Q: The target is a DUF3168 domain-containing protein from Methylocystaceae, with this sequence: MAHPTVISAVTSRLETYWGERSAVFAPNVEGDAPEDGSPYVKLQFPASDQGRPIVNRRLYREEGGFRVVIAVEIGEGLAKASAWAEDIKSLFRDRKFSGVRTFVPGDIYVGDENSDGNYFVTALTVPYAFTFTG

The starting binder is a nanobody, numbered sequentially along its chain: QVQLQESGGGLVQAGGSLRLSCAASGNISSDSTMGWYRQAPGKEREFVASILSDGVPSYADSVKGRFTISRDNAKNTVYLQMNSLKPEDTAVYYCAVGNGGTGPRRGYWDYWGQGTQVTVSS

A: All structures and outcomes discussed here are computed predictions, plausible but not confirmed by measurement.

Q: Trial 1 makes V56→L and S58→N in the binder's CDR2 and Y108→W in CDR3. What happens?

A: The combination is predicted to be very damaging. Originally, V56 rests against target Y17, L91 and R95, S58 hydrogen-bonds to target R21 and the Y17 backbone, and Y108 lies on target T16. All three replacements are larger and may crowd the interface, but the variant has no reliable placement to confirm this. The starting design remains the baseline.

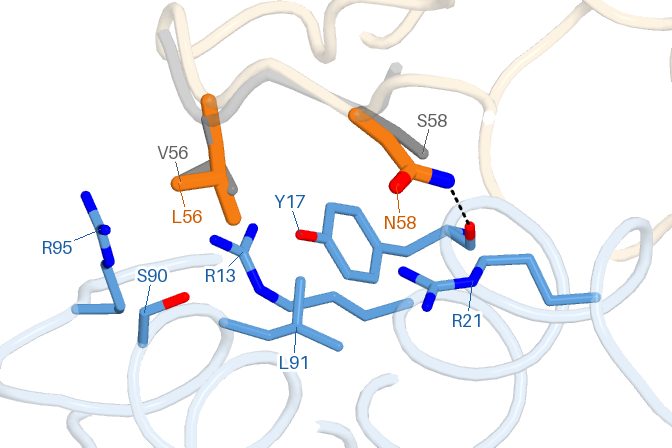
V56→L and S58→N near target Y17, R21, L91 and R95, with old side chains gray, new ones orange and target residues blue. The close-ups each come from a single predicted structure, whose polar contacts are dashed; only those that persist from model to model count as bonds in the text.

Q: How about trial 2, with L52→K, G101→S and P104→V?

A: It ranks far worse, and its binding position is uncertain. In the baseline, L52 lies against target R13 and T16, while G101 and P104 only graze target S12 and E15, respectively. Lysine beside the positive R13 could be repelled, though the CDR3 substitutions may also contribute.

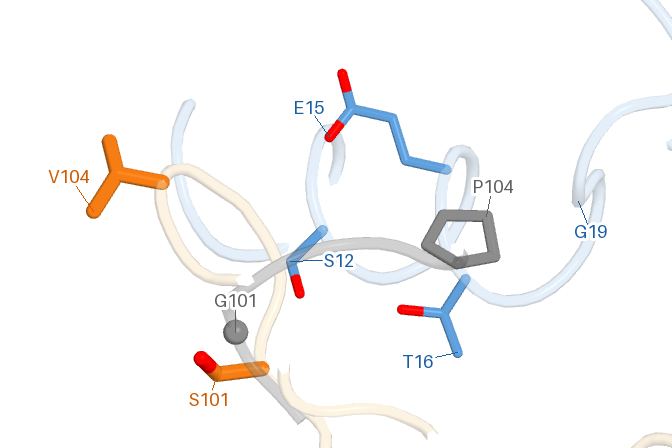
P104→V and G101→S overlaid on the baseline pose, near target S12 and E15.

Q: Trial 3 is Y108→K alone. How does it fare?

A: It is predicted to improve binding, and K108 enters the baseline. The tyrosine's packing against target T16 disappears, and the lysine has no consistent partner at this stage, so the contacts do not explain the gain.

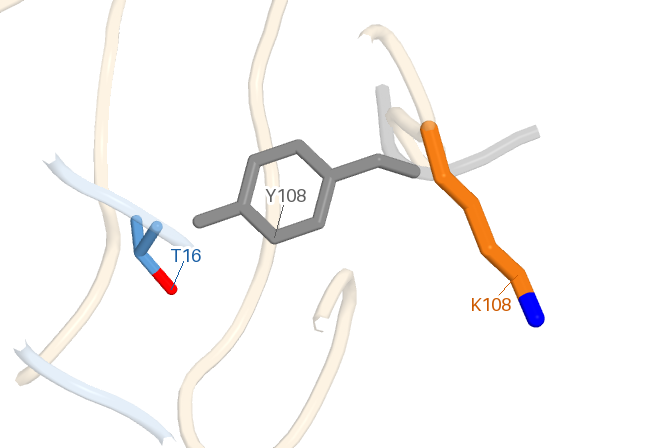
Y108→K beside target T16.

Q: What does G103→K, also in CDR3, do in trial 4?

A: This variant is predicted to bind more weakly and is dropped. Neither residue holds a contact with the target, and binder S58 even gains a hydrogen bond to the target's Y17 backbone. Perhaps the loop needs glycine's flexibility here.

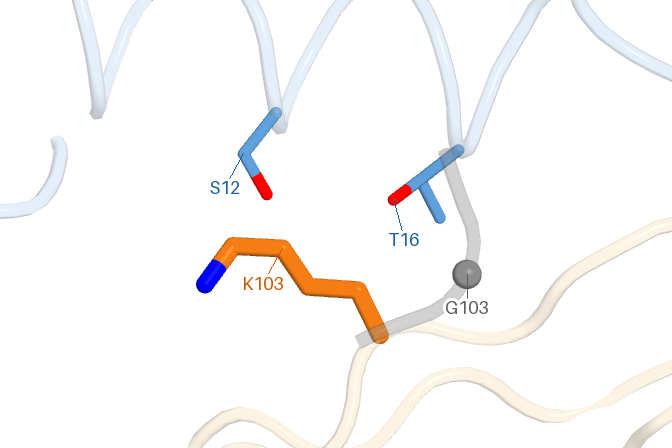
G103→K with target S12 and T16.

Q: Trial 5 combines D54→E, G101→R and R106→S. What is the result?

A: It ranks far worse than the baseline. E54 keeps the salt bridge to target R13, R101 merely brushes target S12 and S98, and S106 gives up a faint contact with target E20. Binder Y37 and F47 pick up E20, and the binder's P57 backbone hydrogen-bonds to target Y17, but L52 comes off target R13. That lost packing may outweigh the additions, though no single substitution can be blamed.

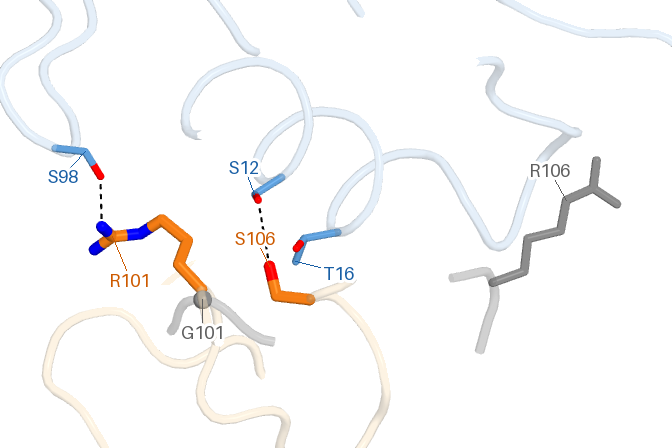
R106→S and G101→R near target S12, T16 and S98, with the old binder overlaid on the new pose.

Q: And T33→L, G103→P and G107→W in trial 6?

A: Together they are predicted to impair binding severely, leaving no dependable bound structure. Baseline T33, in CDR1, sits against target T16, G107 skims target E20, and G103 has no lasting contact. Extra bulk or a stiffer CDR3 could be responsible.

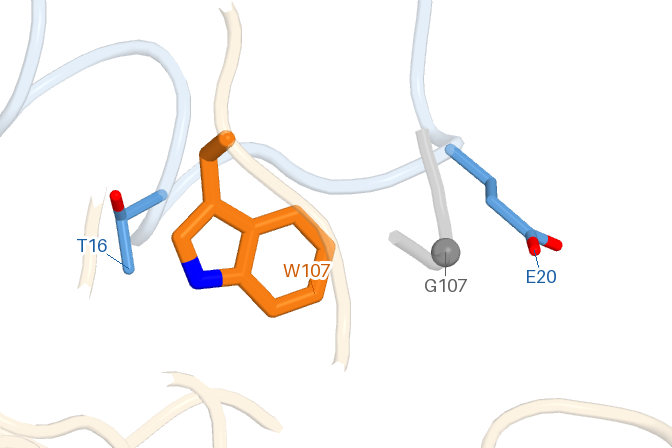
G107→W overlaid on the baseline pose, near target T16 and E20.

Q: Trial 7 makes T102→P in CDR3. How does that compare?

A: It ranks worse, so T102 stays. Proline lightly touches target S8 and S12, where threonine has no steady partner, but binder V56 loses its packing against target L91. The marginal new contacts apparently do not pay for the change.

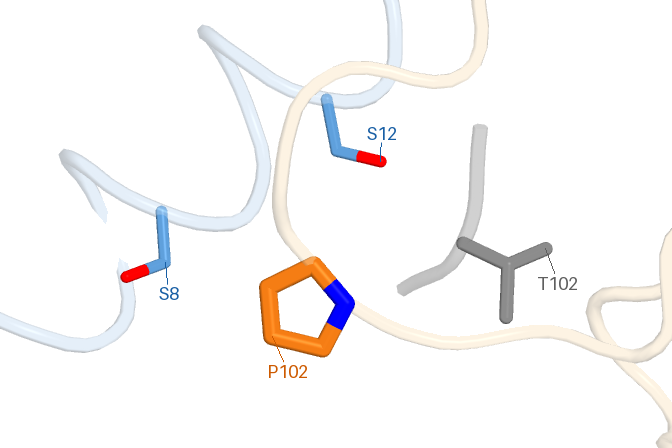
T102→P near target S8 and S12, with the old binder overlaid on the new pose.

Q: What comes of G101→A, P104→L and R106→Y in trial 8?

A: Much weaker binding is predicted. A101 loses glycine's slight contact with target S12, L104 newly grazes target E15 and T16, and Y106 skims target E20 as arginine does. Binder S58 also loses its hydrogen bond to target R21. These modest changes do not clearly account for so large a drop.

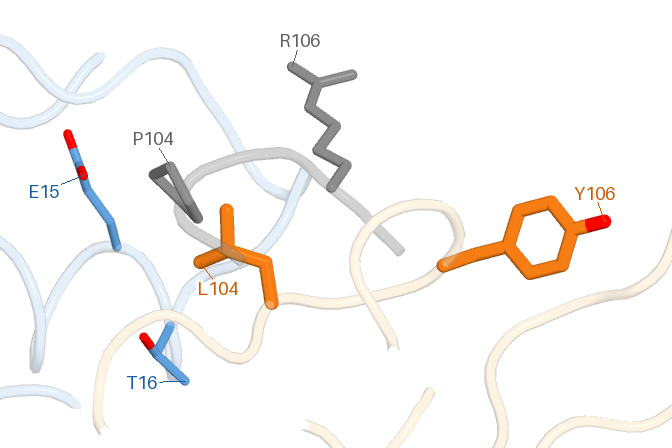
R106→Y and P104→L near target E15 and T16, with the old binder overlaid on the new pose.

Q: Trial 9 brings L52→A, R106→K and G107→F. Where does it rank?

A: Far worse than the baseline, with no trustworthy placement on the target. R106 and G107 have only glancing contact with target E20, whereas L52 packs against target R13. Alanine is probably too short to replace it, although the other substitutions cloud that reading.

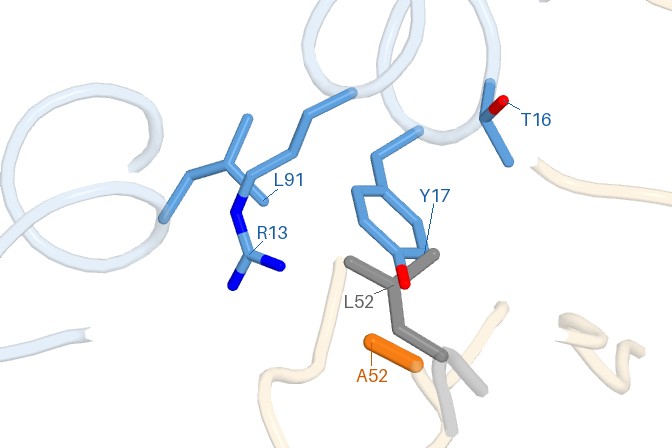
L52→A among target R13, T16, Y17 and L91.

Q: What about L52→S by itself, in trial 10?

A: That alone is predicted to be very damaging, and the complex is again poorly defined. Arginine has a hydrocarbon stem beneath its charged tip, and leucine may cover that part of target R13 as a small, polar serine cannot. The baseline keeps L52.

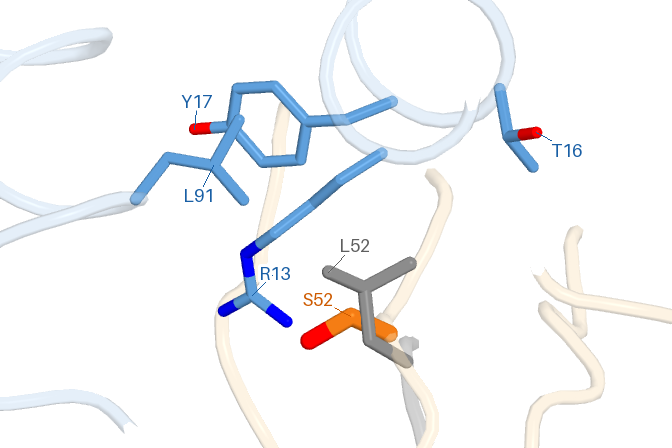
L52→S among target R13, T16, Y17 and L91.

Q: Trial 11 joins P57→L and S58→A in CDR2 with T102→P. What follows?

A: The set is predicted to be advantageous, and all three enter the baseline. L57 just brushes target Y17, as proline does. A58 still packs against Y17 but lacks the hydroxyl that bonds to target R21, and P102 now rests on target T5. The binder shifts, with V56 leaving target L91 and D31 gaining packing and hydrogen bonds to target S98.

Since T102→P alone ranks worse, the CDR2 substitutions seem to matter, perhaps by permitting this shift, but their shares cannot be separated.

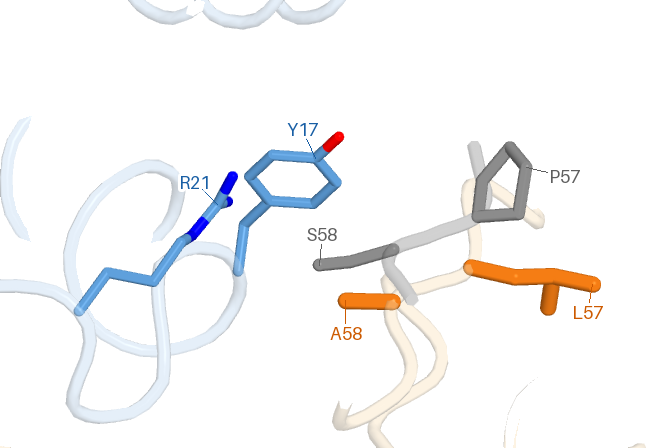
S58→A and P57→L beside target Y17 and R21.

Q: Trial 12 makes G98→N in the binder's CDR3. What is the effect?

A: The variant is predicted to bind more tightly and becomes the baseline. Asparagine reaches target T16, whereas glycine makes no stable contact. Binder T33 loses a hydrogen bond to T16, and D31 loses its bond to the side chain of target S98 while keeping the backbone one. Filling the space beside the target helix seems worth those losses.

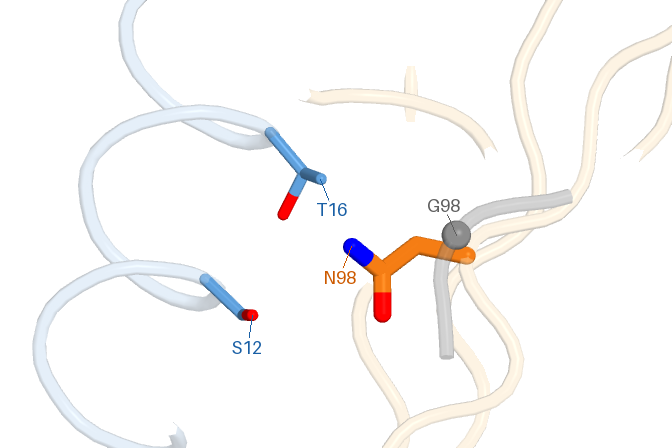
Binder G98→N near target S12 and T16.

Q: How do L52→I, D54→E and P102→K fare in trial 13?

A: They rank far worse, with no convincing bound arrangement. In the baseline, L52 lies against target R13 and Y17, D54 pairs with R13, and P102 grazes target T5. Isoleucine branches closer to the backbone and glutamate is longer, so even these conservative substitutions might spoil the fit around R13. The lysine could also be the cause.

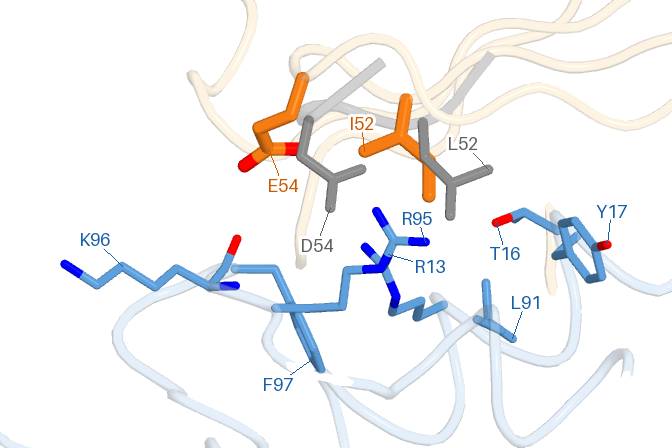
L52→I and D54→E overlaid on the baseline pose, near target R13, Y17 and F97.

Q: And T33→Y in trial 14?

A: It is predicted to impair binding greatly. Tyrosine retains threonine's packing against target T16 and adds target R13, but binder N98 loses its hold on T16. The large ring probably displaces a useful neighbor, and the baseline keeps threonine.

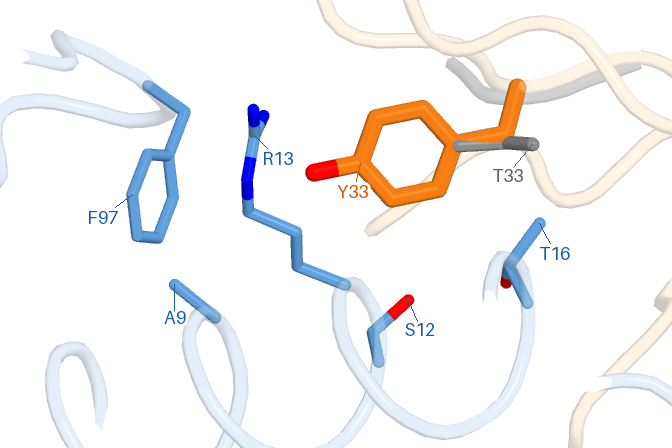
T33→Y near target S12, R13 and T16.

Q: Trial 15 is G103→L. What does that do?

A: The prediction is much weaker binding, with no settled position on the target. Glycine only skims target S8, so direct contact explains little. Lysine here also ranks worse, as does the combination containing proline, suggesting that the loop needs glycine's small size or backbone freedom.

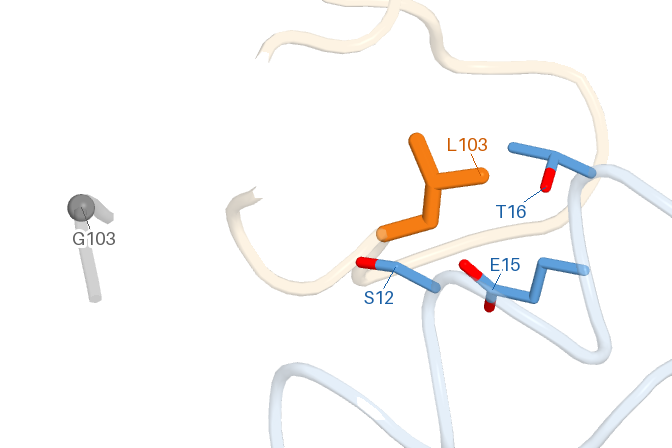
G103→L overlaid on the baseline pose, near target S12, E15 and T16.

Q: What about D31→L, in CDR1, for trial 16?

A: It is predicted to be highly damaging, and the variant cannot be placed with confidence. Aspartate sits against target S98 and hydrogen-bonds to its backbone. Leucine has a similar shape but no polar side-chain atoms, so it likely removes an anchor on this target loop.

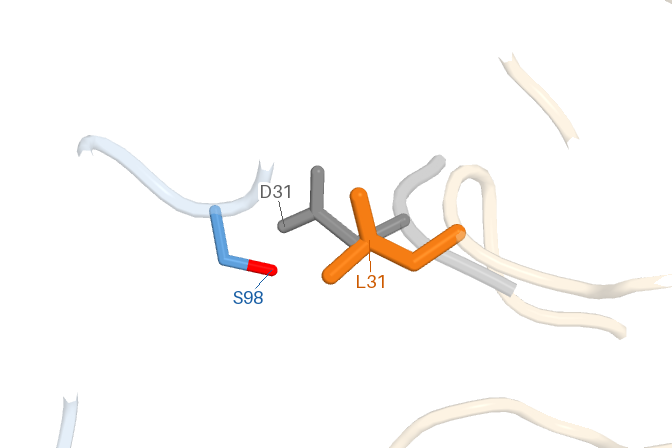
D31→L beside target S98.

Q: Which design is best overall?

A: The baseline from trial 12, carrying P57→L, S58→A, G98→N, T102→P and Y108→K. It ranks far better than the start, and its interface is confidently predicted. Its sequence is: QVQLQESGGGLVQAGGSLRLSCAASGNISSDSTMGWYRQAPGKEREFVASILSDGVLAYADSVKGRFTISRDNAKNTVYLQMNSLKPEDTAVYYCAVNNGGPGPRRGKWDYWGQGTQVTVSS

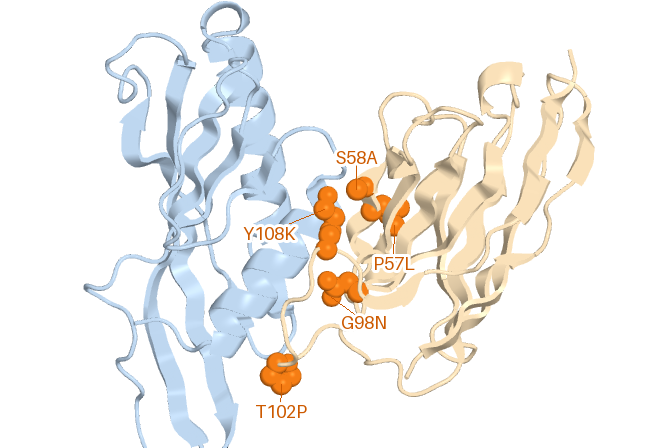
The final complex, with the target pale blue, the binder pale orange and side chains that differ from the start as orange spheres.

Q: What does this target want from a binder?

A: The predictions favor a close fit around the target helix bearing R13, T16 and Y17. CDR2 supplies an acidic D54 for R13, a hydrophobic L52 across R13 and Y17, and compact, nonpolar V56 and A58 on Y17. Binder T33, N98 and W109 surround target T16, whose backbone hydrogen-bonds to binder S50.

At the edges, they favor a polar D31 against target S98 and a positive K108, which in the final model forms a salt bridge with target E20, lies on E15 and bonds to the G19 backbone. Binder F47 and R105 add packing against target G19 and S8, respectively.

They argue against a small polar residue at binder position 52, a bulky ring at 33, a hydrophobic replacement for D31 and the loss of glycine at 103. Larger side chains that merely graze the target bring no predicted benefit in the variants tried, and added contacts appear useful only when the fit around the helix survives.